# Designing a minibinder for an RNA pseudouridine synthase

The target, an Alcanivoracaceae RNA pseudouridine synthase or one domain of it: MTALNLIAEQPDFVVLDKPAGVSVHSEDGAGVVAQLSALRDEPLWLVHRLDRDTSGALLLARNREAAAALGTLFAARQVTKFYLGISTRRPQKKTGLITGDMQRSRDGNWRLAREQTRPALTSFVSAAAGDGLRAVLMRPWTGRTHQLRVAMKALGAPLLGDSRYGGAASDRLHLHAWALSFVWQGTARCFQAPLPDAGAFRHPVMCAQAAAWWPPEQIVMPAPSPAQLARIGADQEDC

The 66-residue starting binder: MIELRNESEEFYERLDEILEKLGITEKEWKKFLRLAGGQLRYFSEDDILAYVEFIFRNFGDDYSDR

Predicted structure:
């Protein structure tokens, strides 16, 4: 039996700790949303996504009105997201803002282009994670396919377990959707997915570093300029 | 493969209107049913219609062949 652990249960939404290796939706009914709906005997509305191999906080609405409201928050970039990653390599910069248009390349891969027409935007800081590994705390300001994996590759520090983007081999991709925060009905809400009990996330130094970064909103990172933020907001209005 | 069952005639008329309005092809619809159809049994007919429109407006690329 697959254990699906809830981070939070509220009247209008739940926050699931999604396991790595499970897609949001899947043909065999193996998708995490279908599994959770069956366990709870209730409808759940997808309002954002995580990659199959990414673990961590997945927000699901419990009714139509909540789905619309949460969907609006995501579309307006009013949900703050924080991810933890681990690499075997040192990032080329300890902290920064990674920017660039995302362009499709061969074999379903993506790359970070120099063009800044509709850029992906990722803020980050990094620190030791033990045994020569590097921990990276990331705040994506955009939600593009493979954005964080491509950002880490661009830093010369591909994620451990990311065979697609040149990470060292491992039993999982070391990318974890660690925290979500947003204002819901006038109240600030923050949800933390615990570190996975797997791979390099278990290392005591990694655990200590994650604890030192909590809550991640306190961590100062280079941020997009107002012009950069206006550019990505205009793109959403075209949808 | 999970398919919609036993919904009312009014439901299918309203569904056809949504699919036409959004330009959703039969191929895209079939893919949506494969990936998400089993979940829809937990939804009321009205909520199915709302969810379909919401998903294709916000995550339609997941079901596109383009």
């Amino acid at each position: 039996m697959t254990a699906l652990n809830l981070i939070a249960e509220q009247p209008d939404f739940v926050v699931l700790d999604k396991p790595a290796g499970v897609s949001v939706h899947s043909e065999d009914g193996a998708g995490v949303v279908a599994q959770l709906s069956a366990l709870r005997d209730e409808p759940l509305w997808l309002v954002h996504r995580l990659d199959r191999d990414t673990s961590g906080a997945l927000l699901l609405a419990r009714n139509r009105e909540a789905a619309a409201a949460l969907g609006t928050l995501f579309a307006a970039r009013q949900v703050t997201k924080f991810y933890l990653g681990i690499s075997t390599r040192r990032p080329q910069k300890k902290t920064g803002l990674i920017t660039g248009d995302m362009q499709r390349s061969r074999d379903g891969n993506w790359r970070l282009a120099r063009e800044q027409t509709r850029p992906a935007l990722t803020s980050f800081v990094s620190a030791a994670a033990g045994d020569g590994l590097r921990a990276v705390l990331m705040r994506p300001w955009t939600g593009r396919t493979h954005q964080l994996r491509v950002a880490m590759k661009a830093l010369g520090a591909p994620l451990l377990g990311d065979s697609r983007y040149g990470g060292a081999a491992s039993d999982r991709l070391h990318l974890h959707a660690w925290a979500l925060s947003f204002v819901w009905q006038g109240t600030a809400r923050c949800f933390q997915a615990p570190l996975p009990d797997a791979g390099a996330f278990r290392h005591p130094v990694m655990c200590a570093q994650a604890a030192a970064w909590w809550p991640p909103e306190q961590i100062v990172m280079p941020a997009p300029s107002p012009a950069q933020l206006a550019r990505i907001g205009a793109d959403q209005e075209d949808c | 493969m999970i398919e919609l069952r036993n919904e009312s005639e009014e439901f299918y008329e309203r569904l056809d209107e949504i699919l036409e309005k959004l330009g959703i092809t039969e191929k895209e619809w079939k893919k949506f049913l494969r990936l998400a159809g089993g979940q829809l049994r937990y939804f009321s007919e009205d909520d199915i219609l709302a969810y379909v429109e919401f998903i294709f407006r916000n995550f339609g690329d997941d079901y596109s062949d383009r």

The binder's second and third helices lie across target loops around His25 and Pro43 to Arg49, and against neighboring helices. All structures and changes in binding here come from computation, not experiment. Each step edits the binder's template, the best design so far.

## The helical face

What happens when Phe54, which rests on target Val47, Ala67 and Gly71, changes to Met?

The variant comes out ahead in the prediction and becomes the template. Met54 keeps target Ala67 and reaches Trp45, so a flexible hydrophobic chain probably fits here better than a rigid ring.

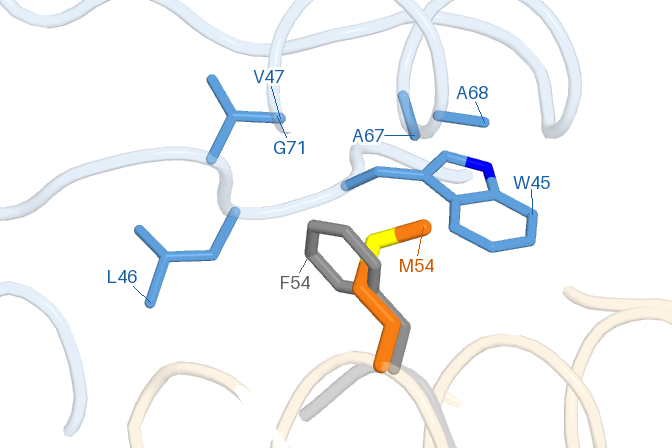
Phe54 to Met near target Trp45, Val47 and Ala67, with the old side chain gray, the new one orange and target residues blue. Each close-up shows one of several predicted models, with close polar atoms joined by dashes; the text follows the consensus of the predictions, so the two can differ.

What about Gln39 to Glu with Ile55 to Leu? Gln39 touches target Val33 and hydrogen-bonds to the Leu44 backbone; Ile55 touches Leu46.

The pair comes out ahead in the prediction, and both edits carry forward. Glu39 hydrogen-bonds to target His25 and lies against Val33 and Ala34. Leu55 keeps target Leu46, and binder Tyr63 now meets His25. Better engagement of that histidine may help, though neither edit is tested alone.

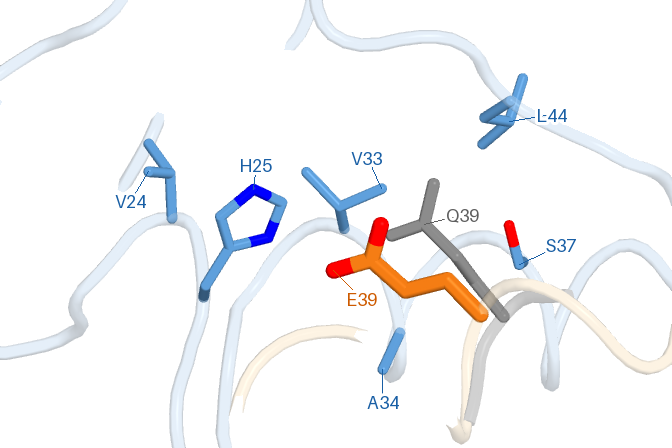
Gln39 to Glu near target His25, Val33 and Leu44.

How does Arg34 to Asn with Phe59 to Tyr fare? Arg34 forms a salt bridge with target Glu27, and Phe59 covers Leu46 through Arg49.

This variant comes out far behind in the prediction, with no reliable placement. Losing the charge pair or adding a hydroxyl to the ring could be responsible.

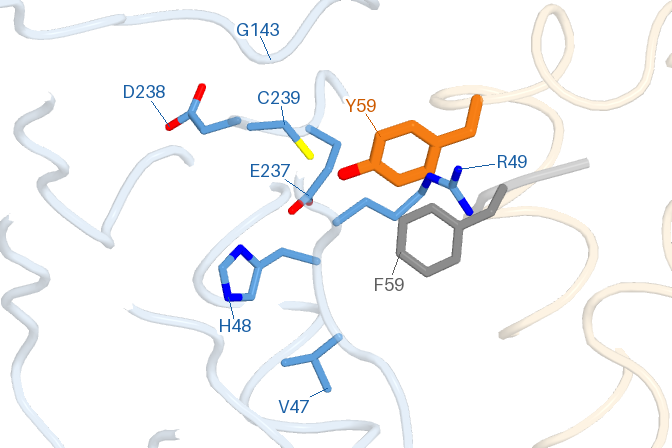
Phe59 to Tyr near target Val47, His48 and Arg49.

## The connecting loop and the flanks

What follows from Phe43 to His and Asp46 to Asn? Phe43 sits on target Pro43 and Trp45, while Asp46 only grazes Arg64.

The prediction comes out about level, so the template stays. His43 keeps both partners and hydrogen-bonds to the target's Leu44 backbone; Asn46 remains marginal. Another flat ring seems able to substitute for phenylalanine.

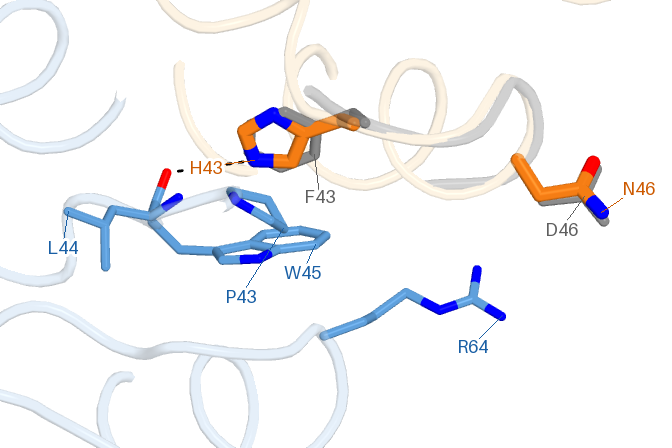
Phe43 to His and Asp46 to Asn near target Pro43, Trp45 and Arg64.

And Arg34 to Ala with Phe59 to Tyr, changing the same partners of target Glu27 and Leu46 through Arg49?

In the prediction, this pair comes out behind. Ala34 merely brushes target Ser26 and Glu27. Tyr59 touches target Leu46 and Arg49 and hydrogen-bonds to the Val47 and His48 backbone, while binder Ala36 loses His25 and binder Asp62 loses its packing on Arg49. The new bonds apparently fail to repay the losses, but the edits' effects cannot be separated.

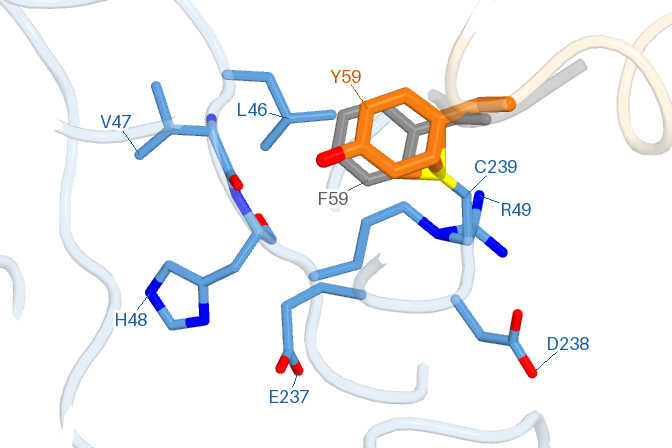
Phe59 to Tyr near target Leu46, Val47, His48 and Arg49.

What do Leu35 to Tyr and Asp46 to Tyr do? Leu35 nestles against target Ser26, sharing a backbone hydrogen bond, and Asp46 skims Arg64.

They come out far behind in the prediction, and no dependable pose emerges. Either bulky ring might crowd the interface.

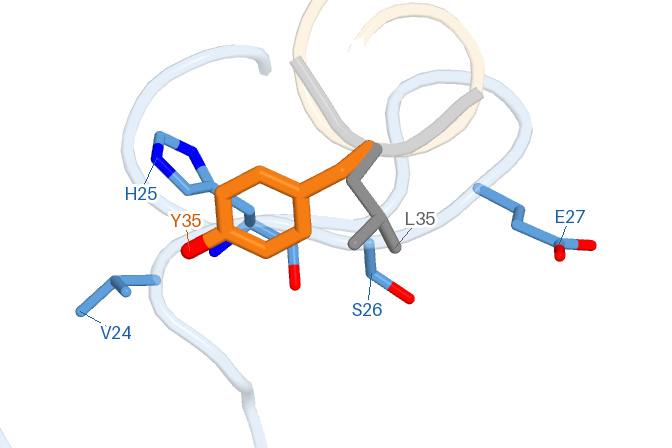
Leu35 to Tyr, overlaid on the template's pose, near target His25, Ser26 and Glu27.

## Around target Trp45 and Arg64

What of Asp47 to Thr with Met54 to Leu? Both original residues touch target Trp45; Asp47 also forms a salt bridge with Arg64, and Met54 meets Ala67.

The design comes out far behind in the prediction, its position uncertain. Threonine lacks the charge and leucine has less reach, so either could contribute.

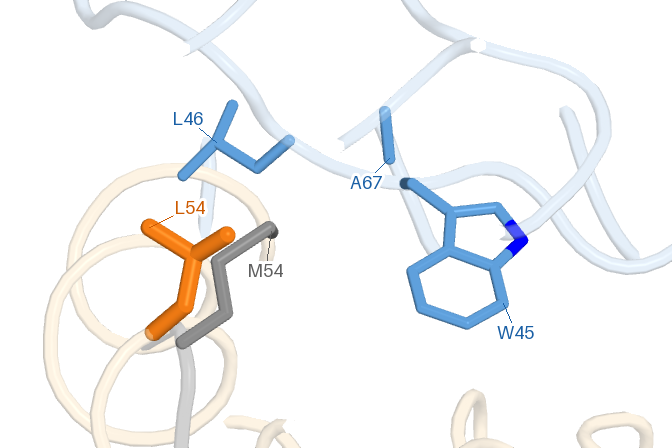
Met54 to Leu, overlaid on the template's pose, near target Trp45 and Ala67.

What does Asp47 to Leu do alone, at that contact with target Trp45 and Arg64?

It comes out far behind in the prediction, without a convincing pose. Leucine could cover a tryptophan but cannot pair with arginine, which suggests that the negative charge matters.

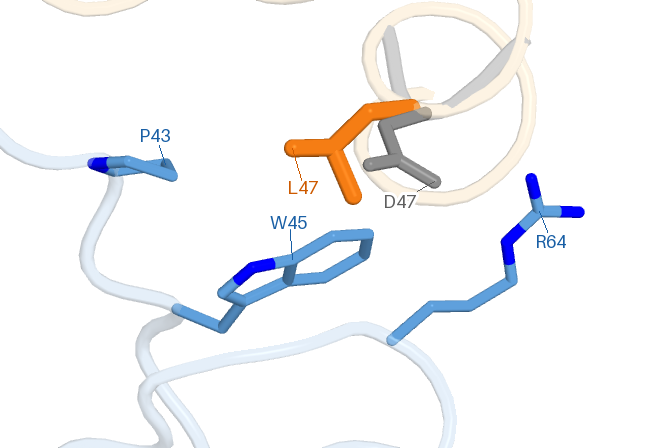
Asp47 to Leu, overlaid on the template's pose, near target Trp45 and Arg64.

How do Phe43 to Ile and Asp46 to Gln compare? Phe43 lies on target Pro43 and Trp45, and Asp46 hardly reaches Arg64.

Here the variant comes out far behind in the prediction. Both positions keep their partners. Elsewhere binder Asp47 gains packing on target Arg64 and binder Asp62 a hydrogen bond to His25, but binder Leu35, Ala36 and Glu39 lose contacts with target Ser26 or His25. Replacing the flat ring may shift the second helix, though the local contacts don't explain the drop.

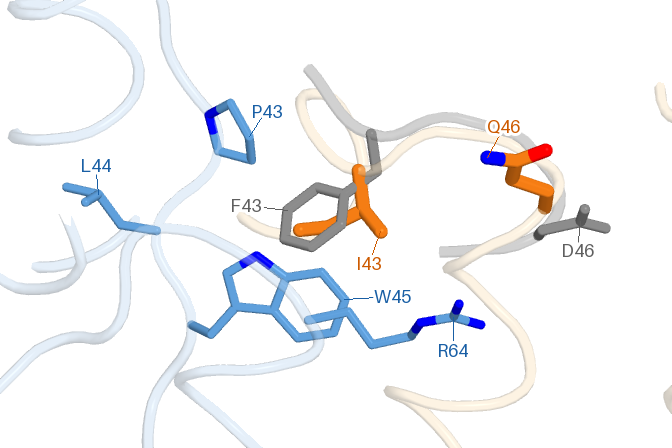
Phe43 to Ile and Asp46 to Gln near target Pro43, Trp45 and Arg64.

What about Ala50 to Phe with Met54 to Leu? Ala50 touches target Trp45 and Arg64, and Met54 touches Trp45 and Ala67.

The combination comes out behind in the prediction. Phe50 finds no new partner, while Leu54 loses target Trp45 and only brushes Leu46 and Ala67. Poorer packing at 54 or excess bulk at 50 could explain it.

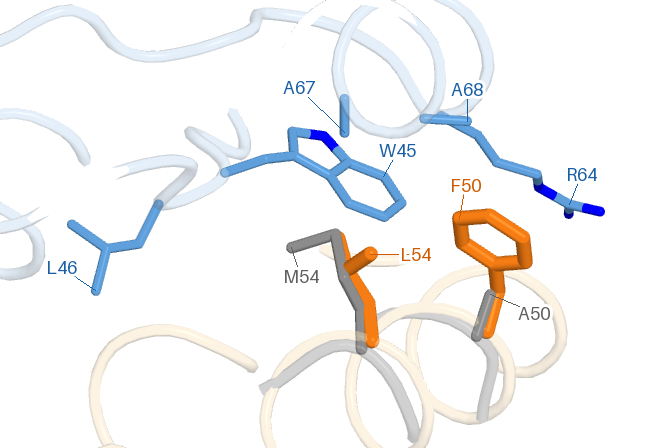
Ala50 to Phe and Met54 to Leu near target Trp45, Arg64 and Ala67.

What happens with Asp47 to Asn and Tyr63 to Lys? Asp47 engages target Trp45 and Arg64, and Tyr63 touches and hydrogen-bonds to His25.

With both, the design comes out far behind in the prediction and cannot be placed reliably. Asparagine keeps aspartate's shape without its charge, again pointing to the salt bridge, although Lys63 may share the blame.

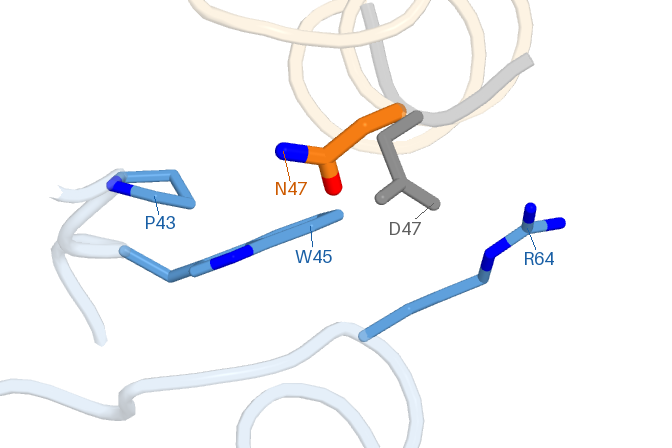
Asp47 to Asn, overlaid on the template's pose, near target Trp45 and Arg64.

## From target His25 to Arg49

What comes of Ala36 to Val and Asn58 to Met? Ala36 touches target His25, while Asn58 has no lasting contact.

This pair comes out ahead in the prediction and enters the template. Val36 keeps target His25, and Met58 reaches Val47. Binder Leu55 leaves target Leu46, and binder Leu35 and Tyr63 lose their hydrogen bonds to Ser26 and His25. Added hydrophobic packing plausibly outweighs these losses, with the credit unresolved between the edits.

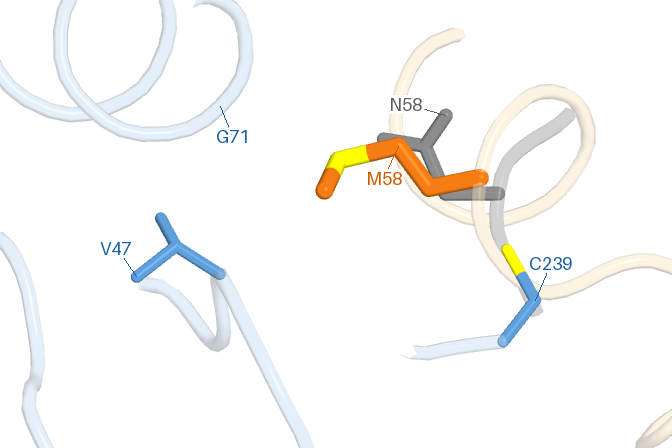
Asn58 to Met near target Val47, Gly71 and Cys239.

How about Phe43 to Gln with Leu55 to Lys? Phe43 covers target Pro43 and Trp45, and Leu55 now leans on His25.

These edits come out far behind in the prediction, leaving no trustworthy pose. Both put flexible polar chains where hydrophobic ones were packed, probably at a cost.

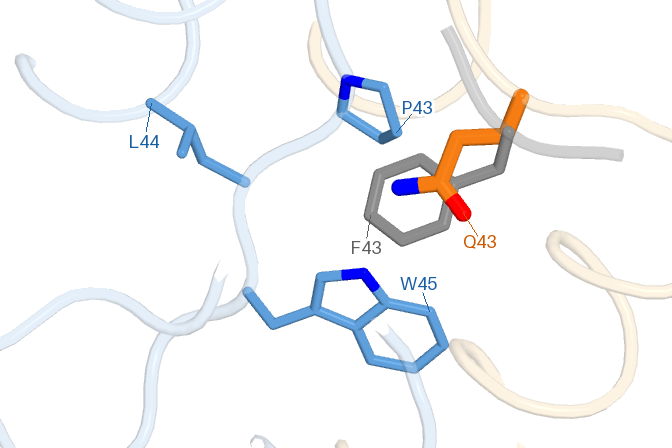
Phe43 to Gln near target Pro43, Leu44 and Trp45.

What does Asp61 to Glu do, at a position with no stable target contact?

It comes out about even in the prediction and is not kept. Glu61 finds no steady partner either, consistent with a peripheral position.

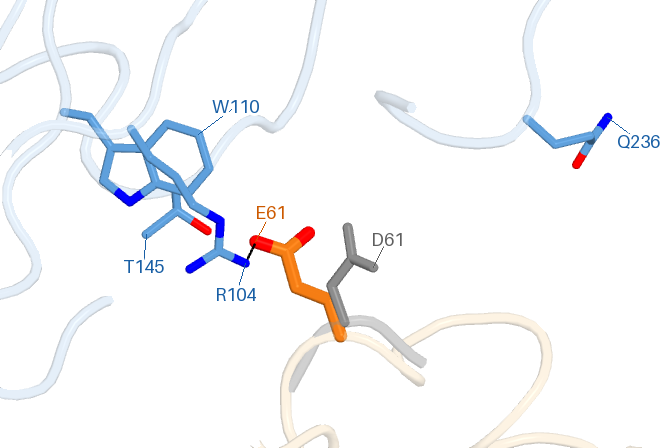
Asp61 to Glu near target Arg104, Trp110 and Thr145.

And Asp61 to Glu together with Asn6 to Gly, when neither original residue steadily touches the target?

The predicted result is essentially unchanged, as is the template. Gly6 stays out of contact, while Glu61 forms a salt bridge with target Arg49. That bridge is absent when Glu61 is tried alone, so it may be fleeting.

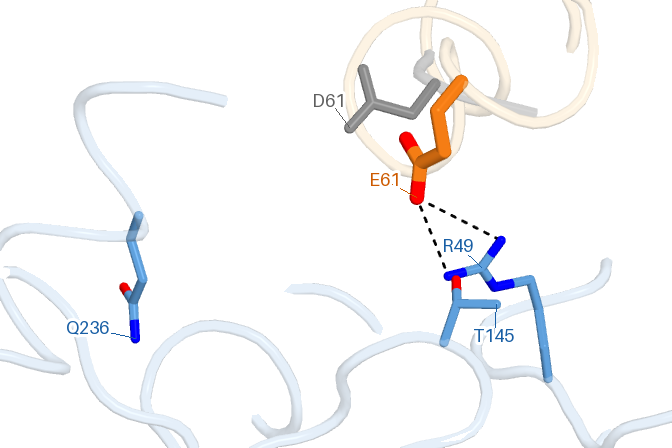
Asp61 to Glu near target Arg49, Thr145 and Gln236.

What about Phe43 to Ile with Phe59 to Lys? Phe43 contacts target Pro43 and Trp45; Phe59 spans Leu46 through Arg49 and now Cys239.

The variant comes out far behind in the prediction, with its binding position unresolved. Both rings are gone, and lysine's positive charge may be unwelcome beside target Arg49.

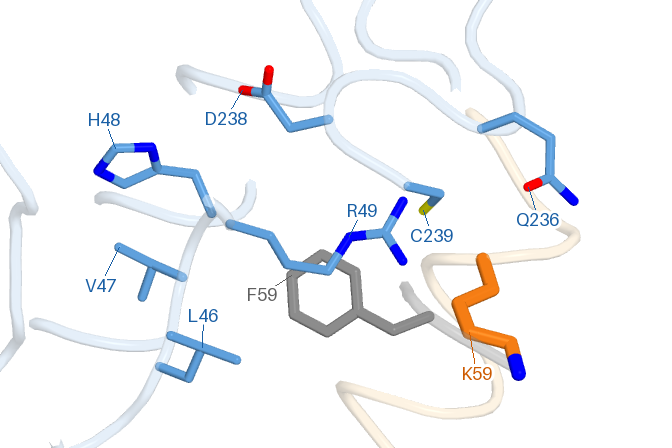
Phe59 to Lys, overlaid on the template's pose, near target Val47, Arg49 and Cys239.

## The interface's polar contacts

What follows from Glu39 to Leu and Asp47 to Tyr? Glu39 hydrogen-bonds to target His25 beside Val33 and Ala34, and Asp47 meets Trp45 and Arg64.

In the prediction they come out far behind, yielding no credible pose. Neither replacement carries a negative charge, and losing Asp47 could be enough to explain it.

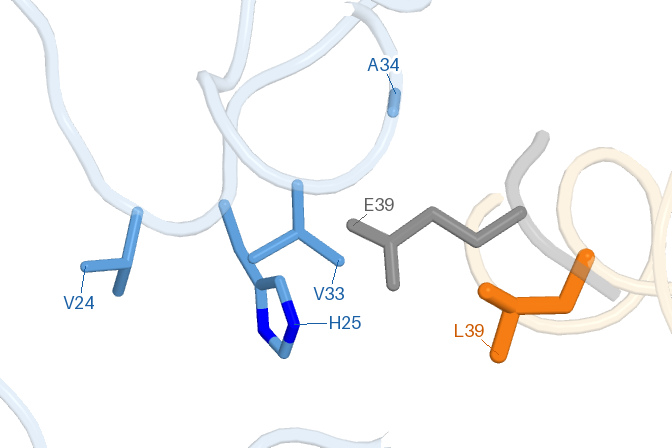
Glu39 to Leu, overlaid on the template's pose, near target His25, Val33 and Ala34.

What does Tyr51 to Leu do, where the tyrosine lies against target Trp45 and hydrogen-bonds to the Leu46 backbone?

This single edit comes out far behind in the prediction, and the binder has no clear placement. Leucine offers neither the ring nor the hydroxyl; either or both may be needed.

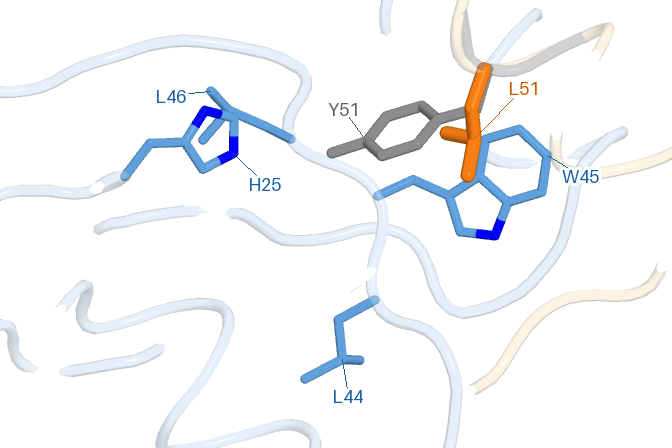
Tyr51 to Leu, overlaid on the template's pose, near target Trp45 and Leu46.

## What this target wants

The best design combines Ala36 to Val, Gln39 to Glu, Phe54 to Met, Ile55 to Leu and Asn58 to Met. It comes out far ahead of the start in the prediction, with a confidently modelled interface.

Its sequence: MIELRNESEEFYERLDEILEKLGITEKEWKKFLRLVGGELRYFSEDDILAYVEMLFRMFGDDYSDR

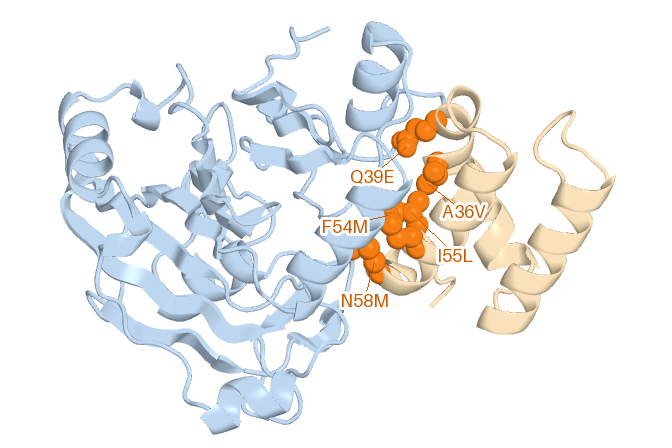
The final complex, with the target pale blue, the binder pale orange and the changed side chains as orange spheres.

The predictions favor a binder that surrounds target Trp45. The clearest evidence is for Asp47, which pairs with target Arg64, Tyr51, which bonds to the target backbone, and flexible Met54. Edits made in pairs also suggest a flat ring at 43, a small residue at 50, Phe59 along the target loop and Arg34 opposite target Glu27. The favored design sets Val36, Glu39 and Leu55 around target His25, and Met58 on target Val47. Binder Tyr42 and Asp62 also contact the target but are never varied.

The predictions argue against removing the charge at 47 or the tyrosine at 51 and, less directly, against leucine at 54 or lysine at 55 or 59. The edits at 6 and 61 offer no predicted gain.